Designing a minibinder against a bacterial DUF4389 domain-containing protein

Our target was a bacterial DUF4389 domain-containing protein, represented by this sequence: MDGPDNTRDGFKASRSQIGIRLLYTLFYLLVFELLKTTVQLCTLFQYGHLLIVRGANDPVRNFSNRVIAYAYQVMRFITLNGNERPFPFTDLPPELEPPAARVHFD

The starting binder was this: HFKDEVKAVLEEFKDGLFKIFGVLKGFLLDLLKQFKEKYPDLKDIVEFLEAVVEEAIEEMEEYVEEAVEEIEEAIN

Computed backbone of the complex, before any changes:
């Protein structure tokens, strides 16, 4: 039998390692609340802009598209589906998808 | 000592939050600058909003500083 760390049962984290990840998770839960608020404000601004100007604001569209990618990475980390610490401990992620070429209102 | 390591991590979280606030502040001020250039008739309103953004970020940073100090006192 190899050492216990070689088993197919996988890695068993110490309670200290779990506690450290919990601290980062609590931090990112706070960050996620900020991201939620940011998305809501972008949404309200865009619909106000649409009603007045009858066109979307491209700088806000581009910013919110990047917020989506960052929020996705944060959600994966806090739900134990990703291991890389998001910004600011790593660089901001690239966009998941480019913004749609145009907005439709059929 | 373990208490010192926890305080160091807490300071890293504080600095990380300030970096996030910096990104948000930079975007908001840049957006307002573009708006002011495109709509000069709105200059006074935009400059007021620029001041509100600066004040809001500063208040958020002060709140975070106070919260970190309280947590550090609780650790001691």
């Amino acid at each position: 039998m190899d050492g216990p760390d070689n088993t197919r049962d996988g890695f068993k984290a110490s309670r200290s390692q779990i506690g450290i990840r919990l601290l980062y998770t609590l931090f990112y839960l706070l960050v996620f609340e900020l991201l939620k608020t940011t998305v809501q404000l972008c949404t309200l601004f865009q619909y106000g802009h649409l009603l007045i100007v009858r066109g979307a604001n491209d700088p806000v569209r581009n910013f919110s598209n990047r917020v989506i990618a960052y929020a996705y990475q944060v959600m994966r980390f806090i739900t134990l589906n990703g291991n890389e610490r998001p910004f600011p401990f790593t660089d901001l992620p690239p966009e998941l998808e480019p913004p749609a070429a145009r907005v439709h209102f059929d | 000592h373990f208490k010192d390591e926890v305080k160091a991590v807490l300071e890293e979280f504080k600095d990380g939050l300030f970096k996030i606030f910096g990104v948000l502040k930079g975007f908001l001020l840049d957006l307002l600058k573009q708006f002011k250039e495109k709509y000069p008739d709105l200059k006074d309103i935009v400059e007021f909003l620029e001041a509100v953004v600066e004040e809001a970020i500063e208040e958020m940073e002060e709140y975070v500083e106070e919260a970190v100090e309280e947590i550090e006192e609780a650790i001691n």

Every structure and change in binding that follows was predicted by computer, and none was measured at the bench.

1. The first candidate carried p.Phe13Arg/p.Phe21Thr, both in the binder's first helix. Phe13 had rested against target Leu23, Tyr24, Phe27 and Phe89, while Phe21 only grazed target Leu34. It would seem that the pair left predicted affinity far lower. No reliable bound structure emerged. Putting a charge in that greasy patch was a plausible cause, though the two replacements were not separated.

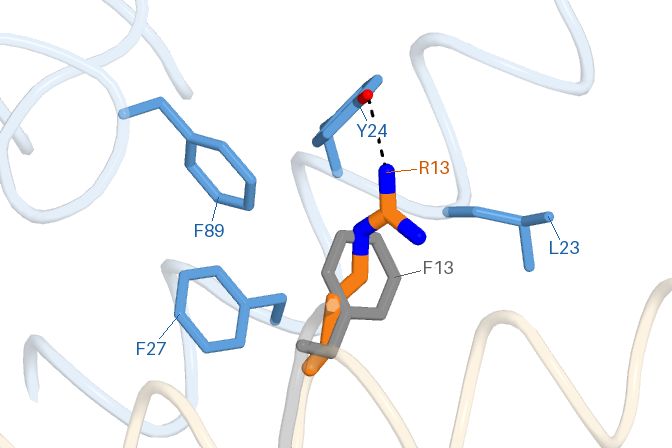
Binder p.Phe13Arg is shown with the old side chain gray, the new one orange, and target Leu23, Tyr24, Phe27 and Phe89 blue. In every panel, a dashed line is a polar contact in that particular model; some don't hold up in repeat predictions, and the text doesn't count them.

2. Next, p.Phe13Tyr added just a hydroxyl to the ring lying against those same four target residues. The verdict was that it seemed to hurt modelled binding badly. The binder could not be placed with confidence, perhaps because the patch had neither room nor a partner for the hydroxyl.

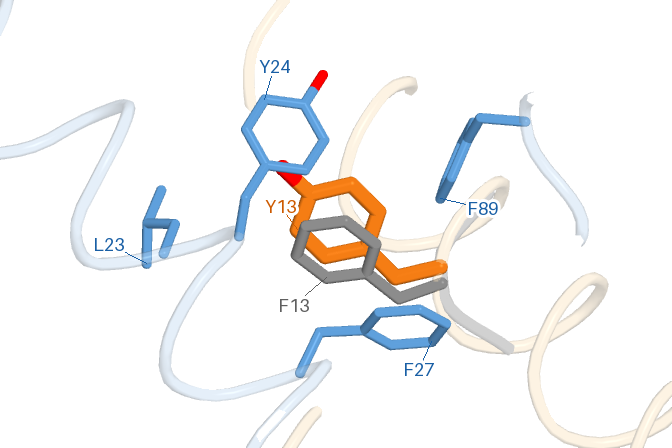
Binder p.Phe13Tyr appears beside target Leu23, Tyr24, Phe27 and Phe89.

3. The replacement p.Val9Thr altered a first-helix residue with no consistent target contact. Against the running best, still the starting design, its predicted binding was judged about equivalent. Thr9 made no lasting contact either, which probably explained the tolerance, although binder Leu31 picked up target Pro59.

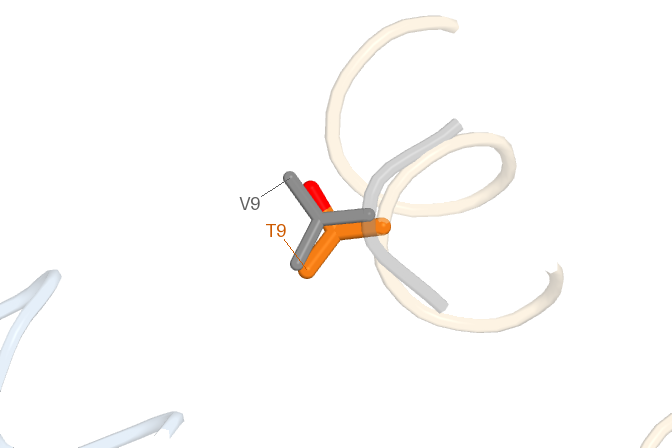
Binder p.Val9Thr is shown, with no target residue near enough to draw.

4. With p.Phe13Ala, the binder gave up the ring that met target Leu23, Tyr24, Phe27 and Phe89. Bearing this replacement, it was predicted to bind less strongly. Its placement was uncertain, but a methyl group was presumably too small to cover the patch.

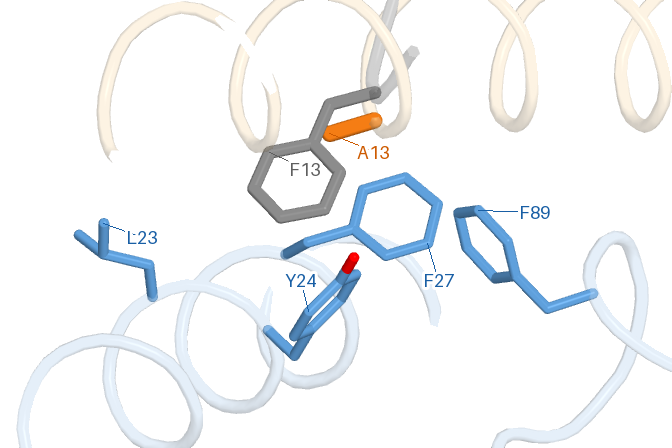
Binder p.Phe13Ala appears with target Leu23, Tyr24, Phe27 and Phe89.

5. One helical turn along, p.Gly16Ala added a methyl where glycine had only brushed target Phe27 and Pro88. So here was the deal: this candidate was predicted to bind better, and it became the running best. Ala16 nestled against target Phe27, Pro88 and Phe89. Binder Leu31 gained target Pro59, while binder Phe13 lost target Phe89. The methyl likely filled a small gap, and alanine may also have steadied the helix.

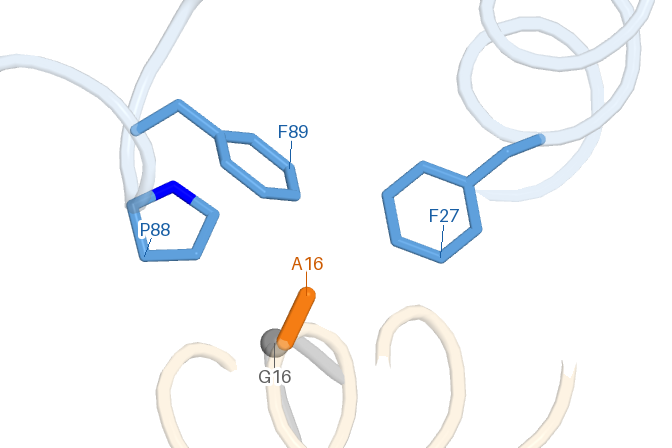
Binder p.Gly16Ala is drawn with target Phe27, Pro88 and Phe89.

6. With Ala16 carried forward, p.Ile20Met changed a first-helix residue seated on target Val31, Phe87 and Pro88. This appeared to leave computed affinity much lower. There was no trustworthy complex to inspect, but flexible methionine may have fitted poorly where compact, branched isoleucine had sat.

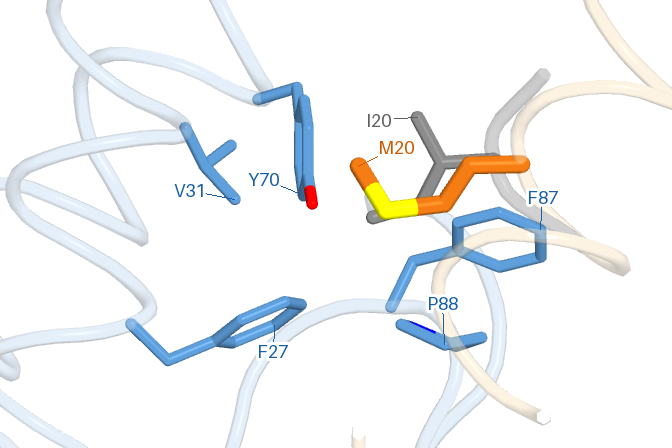
Binder p.Ile20Met appears among target Phe27, Val31, Tyr70, Phe87 and Pro88.

7. The pair p.Phe13Ser/p.Leu31Met changed two distant points on the first helix. Phe13 had touched target Leu23, Tyr24 and Phe27, and Leu31 had touched target Pro59 and Phe63. The comment on this one was that it seemed to hurt predicted binding. Ser13 kept only target Phe27, and Met31 moved to target Phe45 and Val60. Other contacts shifted too, including a new salt bridge from binder Glu12 to target Arg85. Lost hydrophobic coverage at binder position 13 may have outweighed such gains, though Met31 could have contributed.

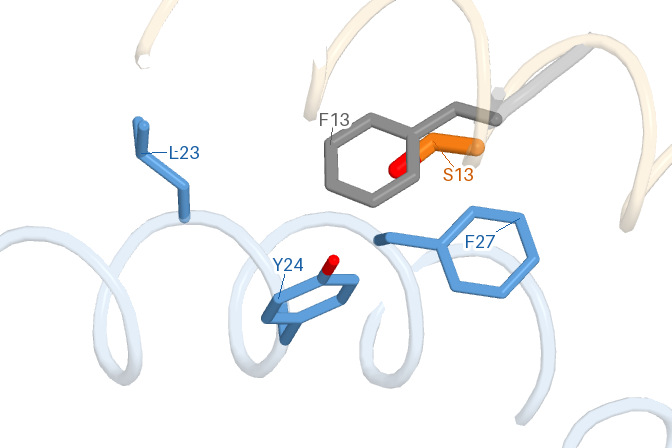
Binder p.Phe13Ser is shown beside target Leu23, Tyr24 and Phe27.

8. Then p.Phe13Tyr came up again, now alongside Ala16, with the old ring on target Leu23, Tyr24 and Phe27. Compared with the running best, its modelled binding was judged far worse. Again no dependable structure resulted, strengthening the suspicion that the hydroxyl was unwelcome.

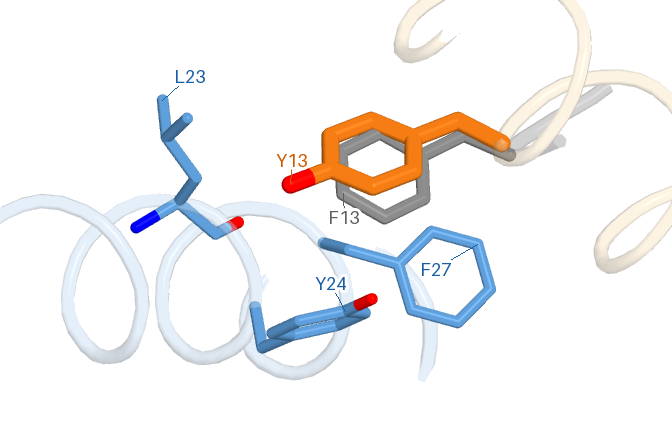
Binder p.Phe13Tyr is drawn with target Leu23, Tyr24 and Phe27.

9. In p.Ile20Leu/p.Phe27Met, both on the first helix, binder Ile20 had contacted target Val31, Phe87 and Pro88, and the binder's own Phe27 had leaned on target Phe63. Carrying both replacements, the binder was expected to bind much less strongly. With its position unresolved, the contacts could not say which mattered.

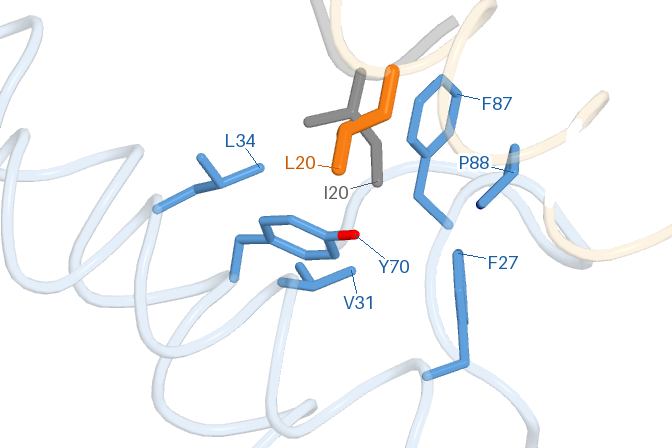
Binder p.Ile20Leu appears with target Phe27, Val31, Leu34, Tyr70, Phe87 and Pro88.

10. Over on the second helix, p.Ala56Arg replaced a residue with no stable target contact. Here the story was that predicted binding got worse. No clear binding arrangement emerged, and contacts did not explain the loss. Bulky arginine might have disturbed the binder's own fold.

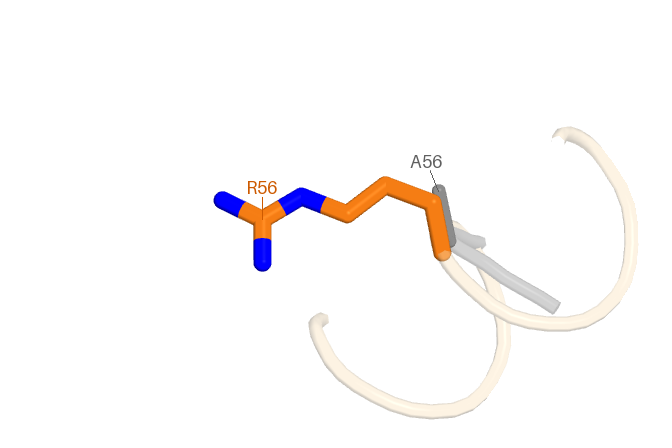
Binder p.Ala56Arg is shown, with no target residue within drawing range.

11. Back on the first helix, p.Phe18Leu/p.Ile20Leu changed Phe18, which had no regular target partner, and Ile20, which lay on target Val31, Phe87 and Pro88. It would seem that these left modelled affinity far lower. The complex was again uncertain. Suspicion fell on Leu20, shared with candidate 9, but that replacement was never tested alone.

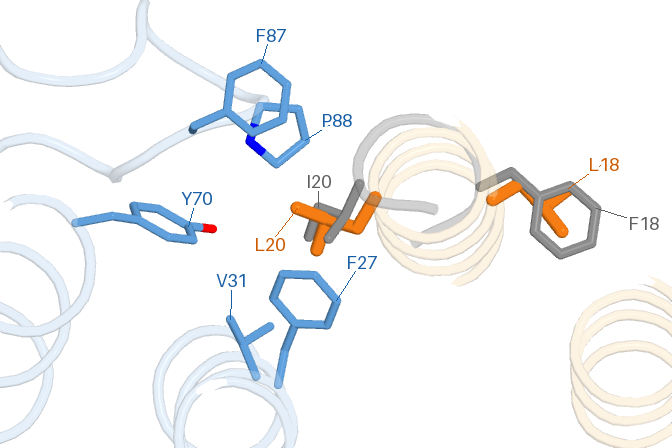
Binder p.Phe18Leu/p.Ile20Leu appears with target Phe27, Val31, Tyr70, Phe87 and Pro88.

12. The replacement p.Glu12Phe removed a first-helix glutamate that hydrogen-bonded to target Tyr24 and lay against target Phe89. The verdict was that it seemed to matter little for predicted binding. Phe12 pressed against both residues, so aromatic packing may have compensated for the lost hydrogen bond. It was not kept.

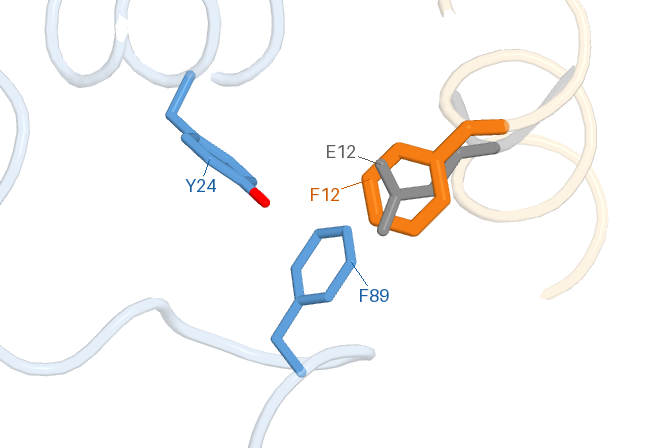
Binder p.Glu12Phe is shown beside target Tyr24 and Phe89.

13. Further along that helix, p.Leu24Asn put an amide where leucine had just skimmed target Phe63. Set against the running best, its computed binding was judged much worse. No reliable placement was found. So light a contact hardly explained this, though the leucine may have supported the surrounding hydrophobic packing.

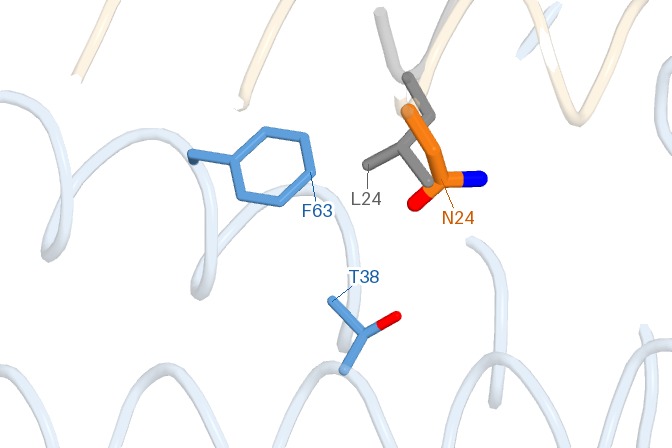
Binder p.Leu24Asn is drawn with target Thr38 and Phe63.

14. With p.Phe27Leu, an aliphatic side chain replaced the binder ring resting on target Phe63. Bearing it, the binder was predicted to hold the target less strongly. Leu27 still met target Phe63, and binder Phe35 gained target Phe45 and Asn57. Leucine perhaps gave up ring-to-ring packing without offering a different interaction in return.

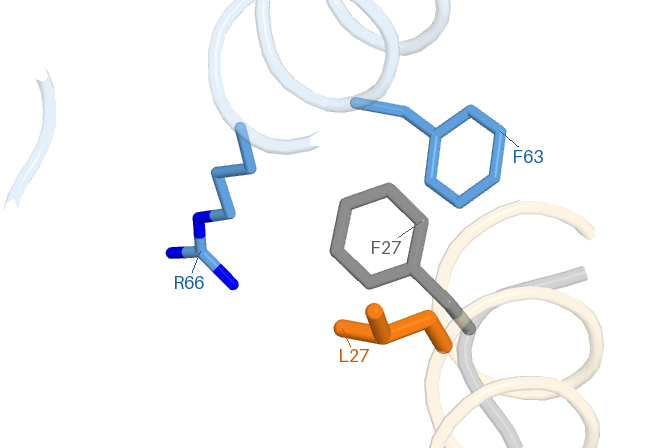
Binder p.Phe27Leu appears beside target Phe63 and Arg66.

15. Next came p.Glu12Leu/p.Ile20Leu. Glu12 had engaged target Tyr24 and Phe89, and Ile20 had met target Val31, Phe87 and Pro88. So here was the upshot: predicted binding was worse. Leu12 kept target Phe89, which binder Phe13 also regained, but lost the hydrogen bond. Leu20 traded target Pro88 for Tyr70, hinting that leucine's different branching fitted less well, although either replacement could have been responsible.

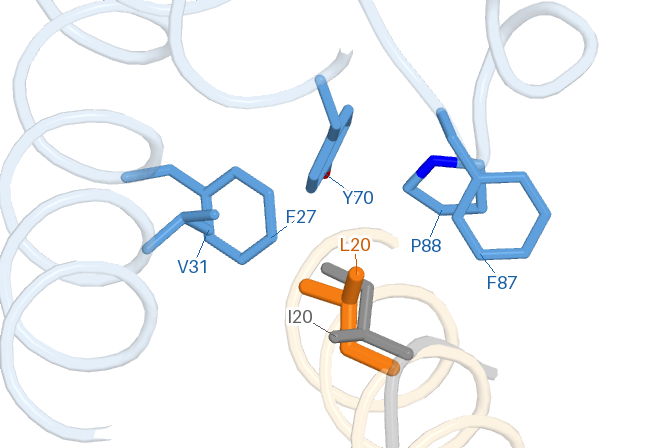
Binder p.Ile20Leu is shown among target Phe27, Val31, Tyr70, Phe87 and Pro88.

16. The replacement p.Phe13Ile swapped the ring on target Leu23, Tyr24 and Phe27 for a branched hydrocarbon. This appeared to leave predicted affinity about where it was, and the running best stood. Ile13 retained only target Phe27, and binder Leu31 lost target Pro59. However, binder Phe2 reached target Ser16 and Ile20, and binder Val6 reached target Leu23, possibly balancing those losses.

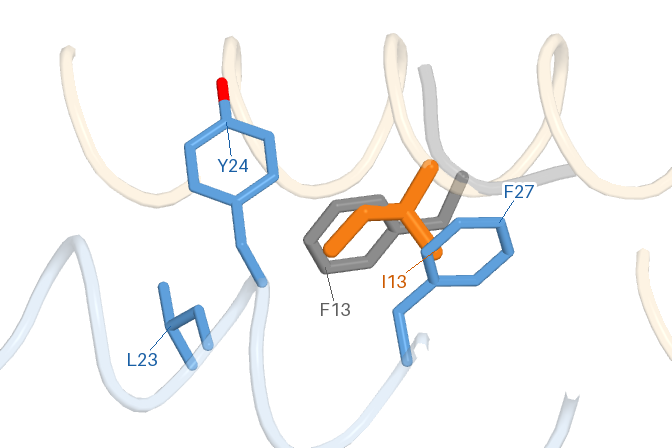
Binder p.Phe13Ile appears with target Leu23, Tyr24 and Phe27.

17. Then p.Phe27Asn put a small polar residue in place of the binder ring against target Phe63. The comment here was that it seemed to help predicted binding greatly, and this became the running best. Asn27 kept target Phe63 and hydrogen-bonded to target Arg66. Binder Phe21 and Leu24 settled onto target Leu34, and binder Phe35 onto target Phe45. The amide offered arginine a partner that neither phenylalanine nor leucine could, and probably let the helix sit closer.

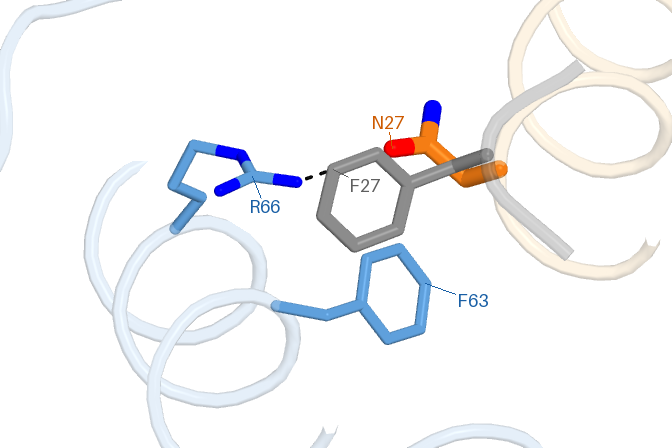
Binder p.Phe27Asn is drawn with target Phe63 and Arg66.

18. With Ala16 and Asn27 in place, p.Ile20Ala trimmed a side chain that now touched target Phe27, Val31, Phe87 and Pro88. So altered, the binder was expected to bind far less strongly. It could not be positioned reliably, and alanine presumably left a hollow among those hydrophobic residues.

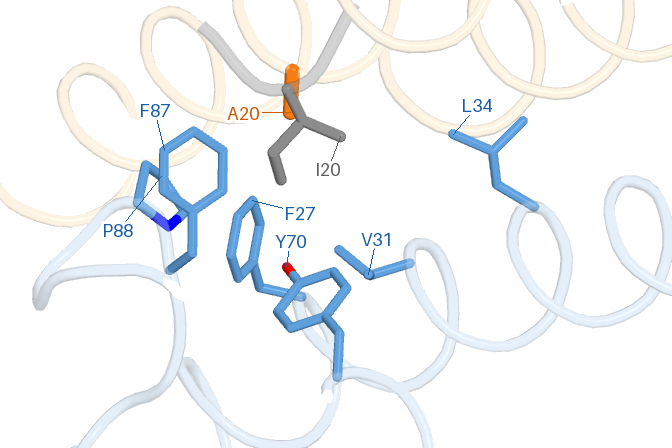
Binder p.Ile20Ala appears among target Phe27, Val31, Leu34, Tyr70, Phe87 and Pro88.

19. The pair p.Phe13Leu/p.Leu42Tyr changed the ring on target Leu23, Tyr24 and Phe27, plus a loop residue with no persistent target contact. Weighed against the running best, its predicted binding was judged better, and both replacements were kept. Leu13 lay against target Tyr24, Phe27 and Phe89, while Tyr42 only grazed target Ile52. Binder Glu5 gained target Ile20, and binder Val6 and Val9 gained target Leu23. Leucine may have let the start of the helix approach more closely, but neither replacement could be credited alone.

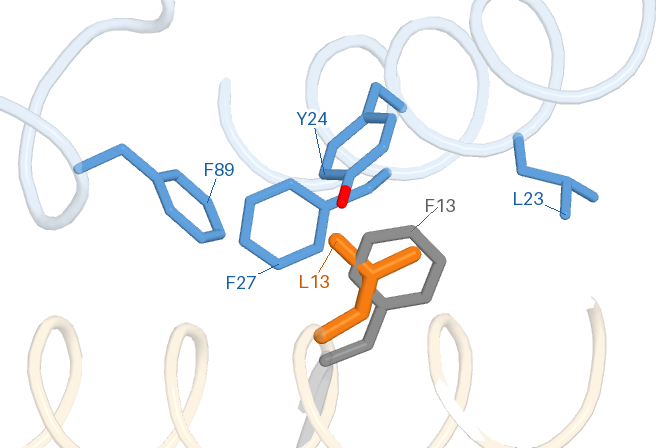
Binder p.Phe13Leu is shown with target Leu23, Tyr24, Phe27 and Phe89.

The best design overall was candidate 19, carrying p.Phe13Leu/p.Gly16Ala/p.Phe27Asn/p.Leu42Tyr. It had a confidently modelled interface and was predicted to bind far better than the start. Its sequence was this: HFKDEVKAVLEELKDALFKIFGVLKGNLLDLLKQFKEKYPDYKDIVEFLEAVVEEAIEEMEEYVEEAVEEIEEAIN

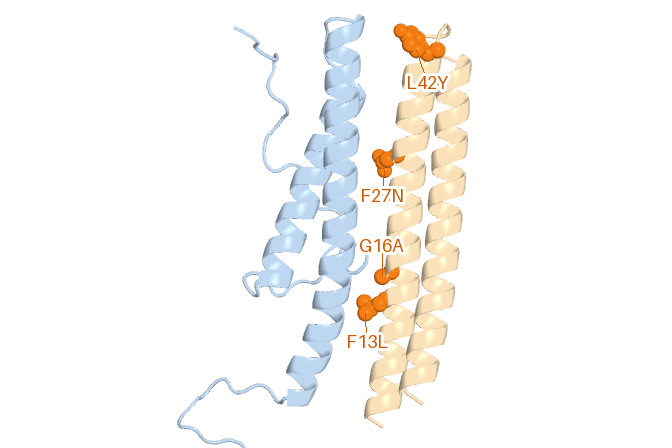
The whole final complex is shown with the target pale blue, the binder pale orange and side chains that differ from the start as orange spheres.

So what did this target want? The predictions favored a long, largely hydrophobic helical face built around binder positions 13, 16, 20 and 27. Position 13 suited a sizeable nonpolar residue against target Tyr24 and Phe27: the best design had leucine, and phenylalanine and isoleucine performed alike. Position 16 favored alanine over glycine beside target Pro88 and Phe89, and position 20 favored isoleucine against target Val31 and Phe87. Position 27 was the polar exception, with asparagine pairing with target Arg66. Binder position 12 was more forgiving, accepting glutamate or phenylalanine.

The predictions argued against polar or tiny side chains at binder position 13, methionine, alanine and probably leucine at 20, asparagine in place of Leu24, and leucine at 27. They also disfavored arginine at binder position 56, even though the alanine there had no steady hold on the target.